# Reshaping a minibinder for a Chloroflexota cupin

The target is a cupin type-2 domain-containing protein from Chloroflexota.

Target sequence: MPTMQYVRREQSARARSESDIFIGQVSSQMLNANPQYRVSEVAFSAGGRTKWHTHTFHQVLVITEGRGVVATEDEERHVTPGDVLYIEPGTRHWHGAEPDAAMTHLSLNGEGETSW

Starting minibinder, 94 residues: MSRLEEIQDLYSRLAADLKSPDPRVRLDASVAILEFSIEQMDPDDDGDEEEVIRRWVRAYAERVAKFTQDPDPEVAALAREKLAEAEAEIARRR

This is the structural model for those sequences.
């Protein structure tokens, strides 16, 4: 039965991530349970970031707090709240917080796999 | 704790000082993070954590370098001294 699902993102609901894709202190919260269209919040402590990685799915990052970097092999883009980044499948990239600020973003991910 | 997490902890303790209206307080905090980040460098590590630590070092060296233009000559002189010391230590660890 189709319906609407509601989750309010909250800092207290974020848990420290155990994934080895992350460097430094990073926490996250899943905001929905649909594997075909996953929405999560990821918070990087200052200087924290992902390793270089690729996805088989389309990804949108929406920067909500702080200051950070989203980088591909061709570009390093400094990002602030309100920035929206579309990352095409297969694009090698990393993202995270500046060394002097934390950063939080939403990830909107299609179905598929991540490699690093 | 990992090397980067130790740097992150120091940053958290000094976060208010980094934003102080007093440029000497901001410089002292910036130097503390720079020096500690340099201590965490490992020339034998070619992995991702080392890459991030070296990015911290570059960022804070640049931050200290900006204080060399501070209108307070004591702040500017200290920044020049600390930057030169940091650059020498970075070279020694390569």
């Amino acid at each position: 039965m189709p319906t609407m699902q509601y989750v309010r993102r909250e800092q207290s609901a974020r848990a420290r991530s155990e994934s080895d894709i992350f460097i430094g202190q990073v926490s996250s919260q899943m905001l929905n349970a649909n594997p075909q269209y996953r929405v999560s919040e990821v918070a990087f402590s200052a200087g924290g970031r992902t390793k270089w990685h690729t996805h088989t799915f389309h990804q949108v990052l929406v920067i909500t707090e702080g200051r950070g970097v989203v980088a591909t092999e061709d570009e390093e883009r400094h990002v602030t709240p309100g920035d929206v980044l579309y990352i095409e499948p297969g694009t090698r990239h990393w993202h995270g917080a500046e060394p002097d600020a934390a950063m939080t973003h939403l990830s909107l991910n299609g179905e598929g796999e991540t490699s690093w | 704790m990992s090397r980067l997490e130790e740097i992150q902890d120091l940053y958290s303790r000094l976060a208010a000082d980094l934003k102080s209206p007093d440029p000497r307080v901001r410089l002292d905090a910036s130097v503390a993070i720079l020096e500690f980040s340099i201590e965490q460098m490992d020339p034998d590590d070619d992995g991702d954590e080392e890459e991030v630590i070296r990015r911290w070092v570059r960022a804070y060296a640049e931050r200290v370098a900006k204080f060399t233009q501070d209108p307070d000559p004591e702040v500017a002189a200290l920044a020049r001294e600390k930057l030169a010391e940091a650059e020498a230590e970075i070279a020694r660890r390569r």

All structures and binding effects described here are computed, and none has been measured.

## Helices 1 and 3 and the target's P99 loop

What is the verdict on the binder substitutions Q8→V, E49→D and R55→M together? Highly detrimental, by prediction. In the template, the best design so far, Q8 on helix 1 hydrogen-bonds to the backbone of target Q25 and A46. On helix 3, E49 only grazes target I23, while R55 forms a salt bridge with target E76 and rests against W94. Valine and methionine cannot supply those polar bonds, but the variant has no reliable modelled pose, and no single substitution can be blamed.

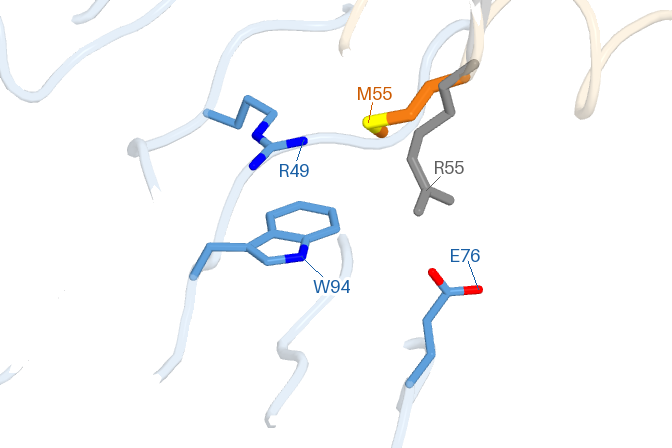
Binder R55→M near target R49, E76 and W94, with the old side chain gray, the new one orange and target residues blue. The close-ups each come from a single predicted structure, whose polar contacts are dashed; the text goes by what most predictions agree on, which may be fewer bonds.

Is the Y60→D variant worse at binding the target than the template? Yes, it is predicted to be far worse. The binder's Y60, on helix 3, lies against target P99 and hydrogen-bonds to its backbone. With aspartate there, no dependable complex emerges. A plausible cause is the negative charge placed beside the target's acidic D100.

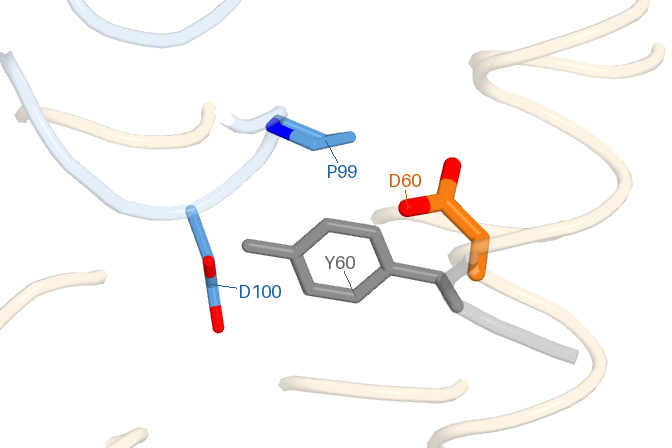
Binder Y60→D beside target P99 and D100.

Do E5→Y, E51→V and R55→K together weaken or strengthen the binder's grip? They weaken it in the prediction. Y5, on helix 1, still touches target G24 and Q25 but lacks the glutamate's salt bridge to R16. On helix 3, V51 gives up a salt bridge to target R49. K55 stays paired with target E76, but leaves W94 and brings its positive charge close to R49. Any of these could contribute.

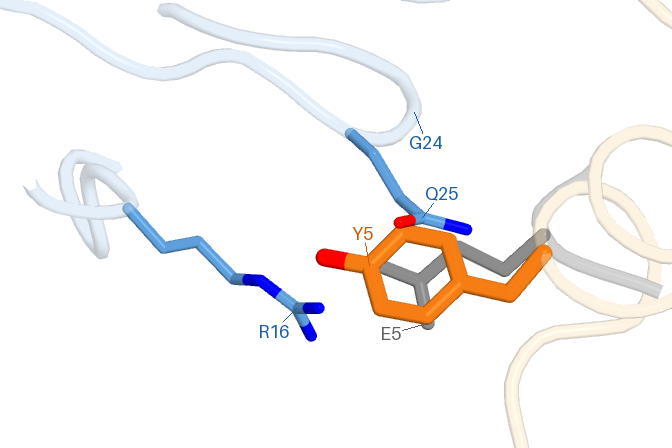
Binder E5→Y with target R16, G24 and Q25.

And the verdict on I7→V, R55→M and Y60→L? A large predicted loss, with no trustworthy pose. Binder I7, on helix 1, has no lasting contact with the target, but the other substitutions remove the side chains that bond to target E76 and the P99 backbone. R55→M has now appeared in two badly weakened variants, which makes it a suspect without isolating it.

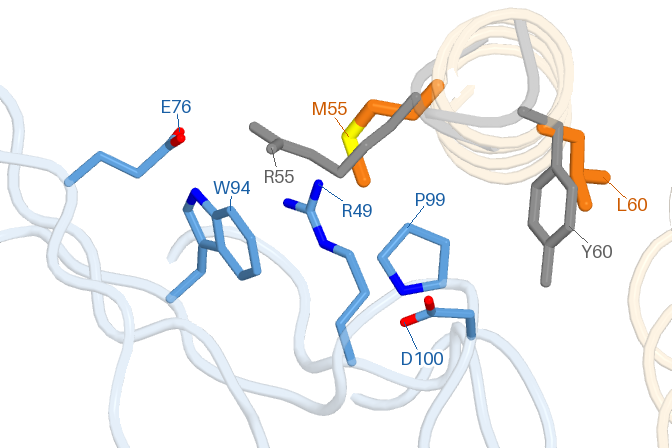
Binder R55→M and Y60→L among target R49, E76, W94, P99 and D100.

Is Y60→V worse than the template? No, its predicted binding is about equivalent. The binder's valine loses hold of target P99, and the salt bridge from binder E51 to target R49 also disappears. The tyrosine's contacts therefore seem dispensable, which suggests that the trouble with Y60→D comes from the aspartate itself.

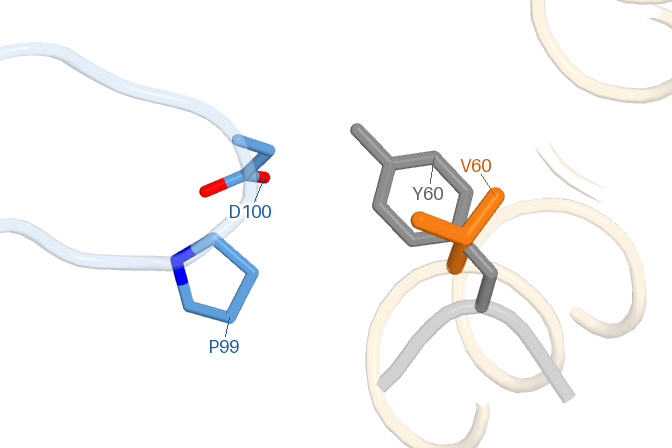
Binder Y60→V next to target P99 and D100.

## Around the target's R49 and Q25

Does E51→K loosen or tighten the grip? It loosens the modelled grip. The binder's glutamate pairs with target R49, whereas lysine finds no stable partner. Binder D48 also loses touch with target K51, as does binder R55 with target W94. Repulsion between the lysine and R49 may unsettle this stretch of helix 3.

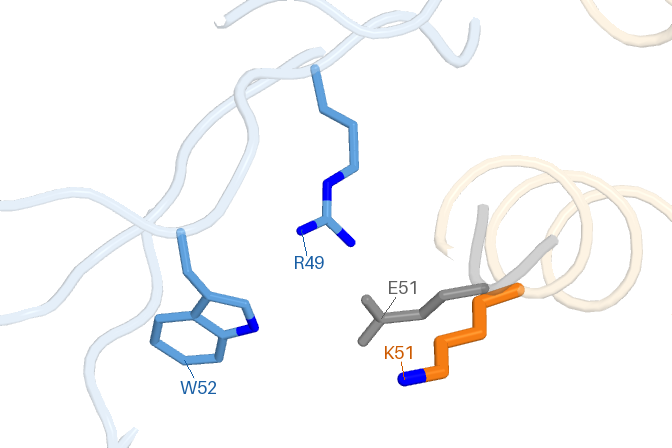
Binder E51→K near target R49 and W52.

Verdict on E5→L? Neutral, as computed. The binder's leucine cannot form the salt bridge with target R16, but it still lies against G24 and Q25. Covering this loop is apparently enough, even without the charge pair.

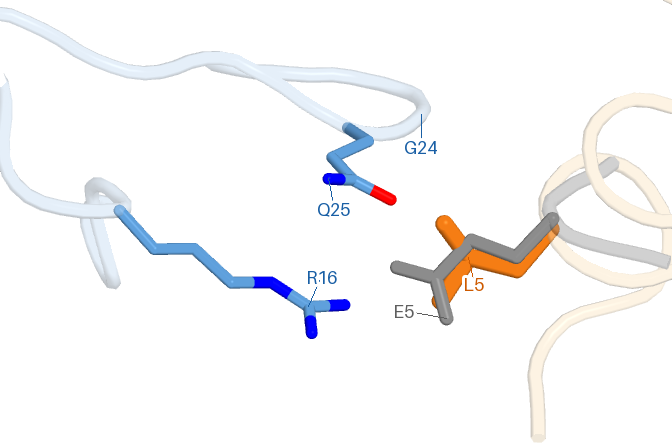
Binder E5→L facing target R16, G24 and Q25.

Does the D9→K variant bind less well than the template? No, it is predicted to bind about equally. Binder D9, on helix 1, only brushes target Q25, and the lysine makes no persistent contact. With so little interaction at stake, even a charge reversal seems tolerable.

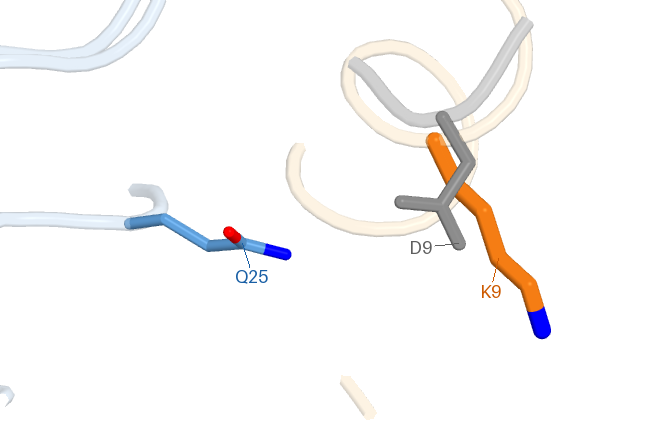
Binder D9→K near target Q25.

Does V52→H weaken or strengthen the hold? Neither, the predicted hold is essentially unchanged. The binder's valine, on helix 3, sits against target I23 and R49. Histidine keeps R49, reaches W94 and hydrogen-bonds to the G47 backbone, while binder E49 takes over contact with I23. The cost of tucking a polar ring into the interface may offset the new bond.

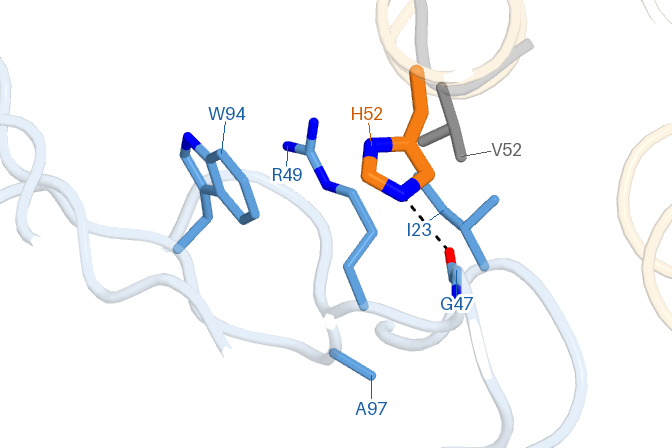
Binder V52→H among target I23, G47, R49, W94 and A97.

What is the verdict on Q8→L, E51→D and V52→D? Detrimental in the prediction, and the binder shifts on the target. L8 touches target G47 in place of G24 and Q25, without the glutamine's backbone hydrogen bonds. D52 takes over the salt bridge to target R49 as position 51 disengages. Binder Y60 gains contact with target D100, but binder L4 leaves target I23, and binder E5 leaves target R16 and Q25. Losing Q8 may unmoor helix 1, though this variant cannot separate the three substitutions.

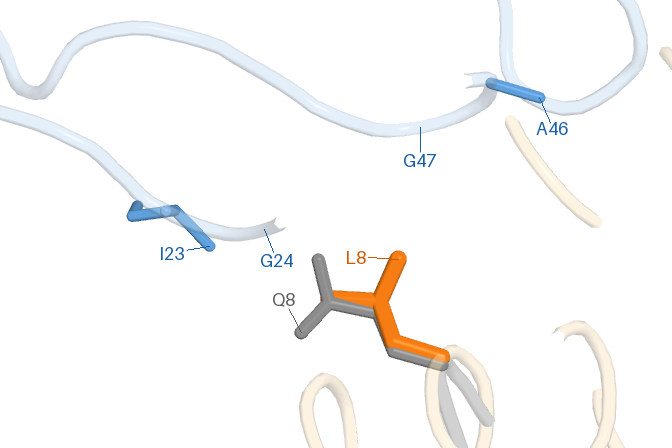
Binder Q8→L with target I23, G24, A46 and G47, the old binder superimposed on the new pose.

## The G47 surface and its charged surroundings

Is W56→R worse at binding than the template? Yes, far worse by prediction. The binder's tryptophan, on helix 3, covers target A46, G47 and P99, and the arginine variant cannot be placed on the target with confidence. These small, uncharged residues offer a surface for a flat ring, but probably little to compensate for burying a charge.

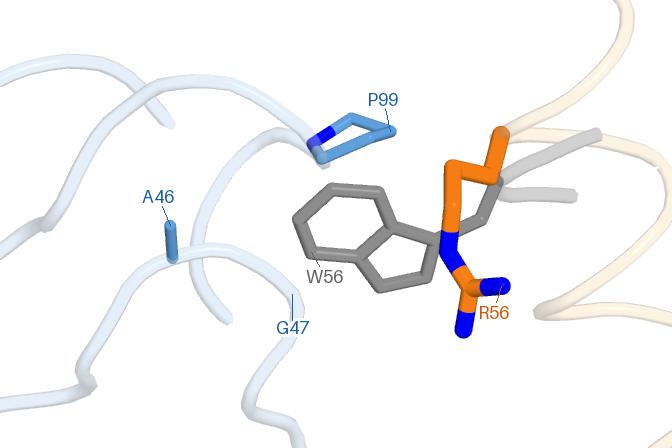
Binder W56→R over target A46, G47 and P99.

Does E51→D alone weaken or strengthen the grip? Neither, according to the prediction. The shorter acid still pairs with target R49, and binder E49 settles against target I23. The loss in the Q8→L, E51→D and V52→D variant thus probably involves one or both of the other substitutions.

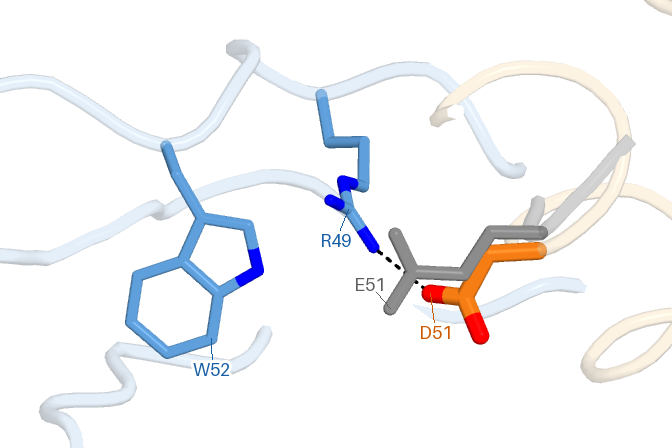
Binder E51→D beside target R49 and W52.

Verdict on E5→K? Detrimental to predicted binding. The lysine gives up the salt bridge to target R16 and the contact with G24, and only skims Q25. Binder Q8 also loses its hydrogen bond to the target's Q25 backbone. Since leucine manages without the salt bridge, the likelier problem is a positive charge near R16 and the poorer fit against the loop.

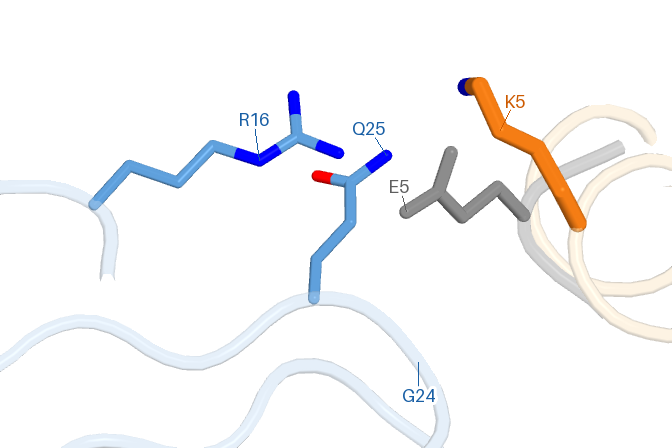
Binder E5→K near target R16, G24 and Q25.

Is the E51→I variant a weaker binder than the template? No, the two are predicted to be about level. Isoleucine makes no sustained contact with the target, so the salt bridge to target R49 looks optional. Binder position 51 accepts an acid or this neutral side chain, which points to lysine's positive charge as its drawback.

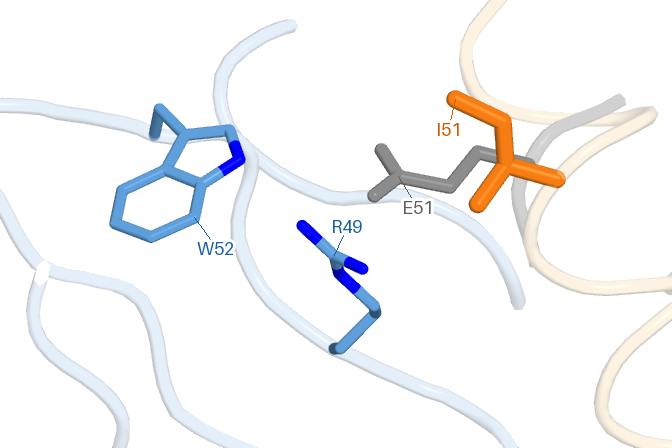
Binder E51→I alongside target R49 and W52.

Does E5→M loosen or tighten the hold? Neither, the computed hold stays much the same. Like leucine, the binder's methionine keeps contact with target G24 and Q25 while forgoing the R16 salt bridge. The template is still the starting design.

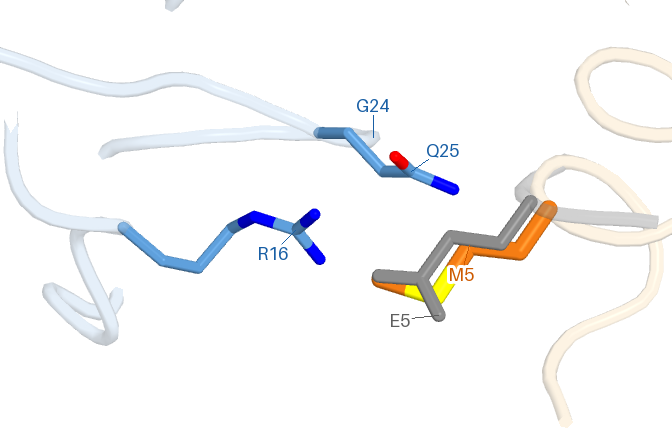
Binder E5→M with target R16, G24 and Q25.

## Along helix 3 and out to helix 4

What is the verdict on D48→E? Beneficial, by prediction. The binder's aspartate, on helix 3, rests against target I23 and K51. Glutamate keeps K51 and exchanges I23 for a salt bridge with target R49, along with contact with target W52 and a hydrogen bond to its backbone. One extra methylene seems to bring the same charge within reach of these partners. This variant becomes the template.

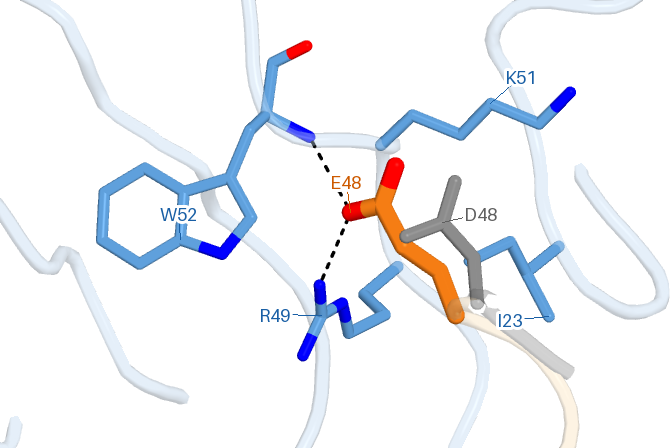
Binder D48→E among target I23, R49, K51 and W52.

Is W56→F worse than this template? No, it is predicted to bind better. Phenylalanine covers the same target residues as tryptophan, A46, G47 and P99, and binder E48 gains contact with target I23. The smaller ring may let helix 3 sit more snugly, though the contacts alone do not settle the reason. F56 joins E48 in the template.

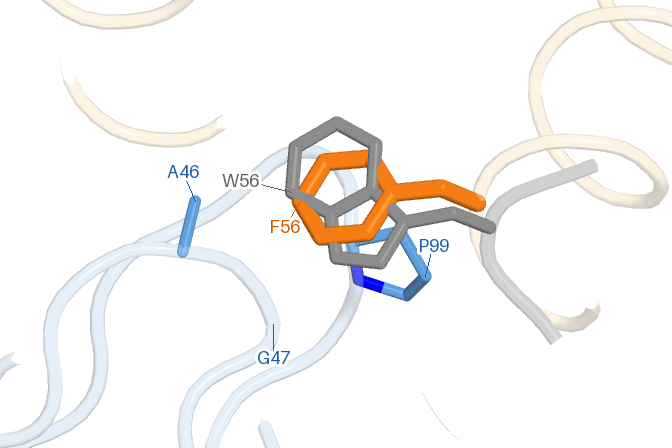
Binder W56→F over target A46, G47 and P99.

Do E5→D, R55→W and A59→V together weaken or strengthen the grip? They strengthen the predicted grip. Binder D5 keeps the salt bridge to target R16 and a backbone hydrogen bond to Q25, but leaves G24. W55 trades the salt bridge with target E76 for a broad contact across V69, W94, E98 and P99. On helix 3, V59 touches target D100 as well as the P99 that alanine reaches.

Binder Y11 and R63 also nestle against target A101 and D100, respectively. Meanwhile Y11 loses its hydrogen bond to the D100 backbone, and binder E48 loses its bonds to target R49 and W52. Added nonpolar packing plausibly outweighs these losses, but no substitution can take the credit alone. All three enter the template.

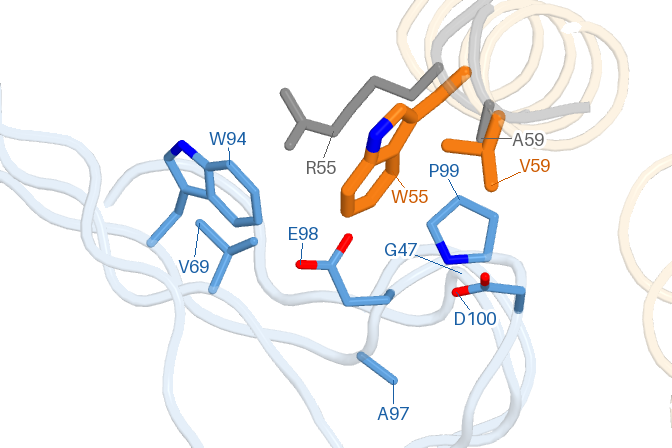
Binder R55→W and A59→V with target G47, V69, W94, A97, E98, P99 and D100.

Verdict on K82→R? Neutral in the prediction. Binder position 82 is on helix 4, where neither side chain engages the target, and the charge stays the same. The template keeps its lysine.

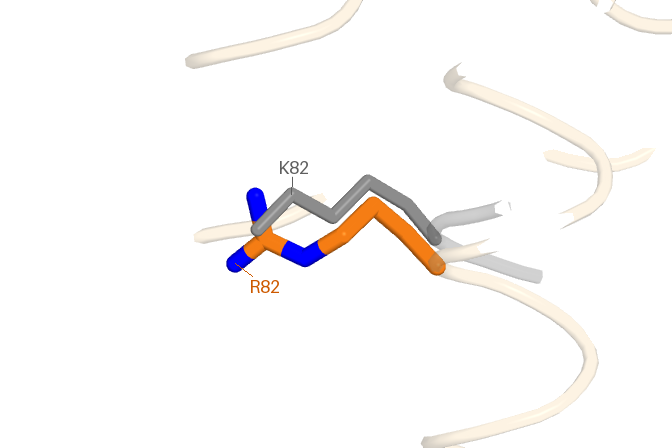
Binder K82→R, with no target residue close enough to draw.

## The interface as a whole

The best design carries E5→D, D48→E, R55→W, W56→F and A59→V, and is predicted to bind far better than the starting design, with a confidently modelled interface.

Final sequence: MSRLDEIQDLYSRLAADLKSPDPRVRLDASVAILEFSIEQMDPDDDGEEEEVIRWFVRVYAERVAKFTQDPDPEVAALAREKLAEAEAEIARRR

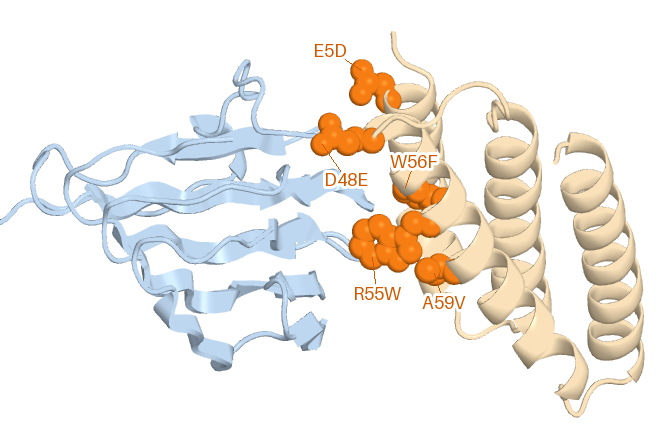
The final complex, with the target pale blue, the binder pale orange and side chains that differ from the start shown as orange spheres.

The predictions favor an aromatic ring at binder position 56 over target A46, G47 and P99, with phenylalanine ahead of tryptophan and arginine strongly disfavored. Beside it, they favor W55 across target V69, W94 and P99, and V59 against P99 and D100, although that evidence comes as a package with D5. Position 60 accepts tyrosine or valine but not aspartate, while binder R63 supplies a positive partner for target D100.

Near target R49 and K51, the predictions prefer glutamate to aspartate at binder position 48, even though its new polar bonds do not survive into the final complex. Position 52 takes valine or histidine. Position 51 can be acidic or isoleucine, but lysine is best avoided.

On helix 1, binder L4 covers target I23 and G24, and binder Y11 covers target A46, D100 and A101. Q8 bonds to the target backbone and seems worth keeping, though it is never changed alone. At position 5, near target R16, the predictions allow an acid, leucine or methionine, and disfavor lysine. Overall, they favor close nonpolar packing around the target's P99 and no like charges facing its R16, R49 or D100.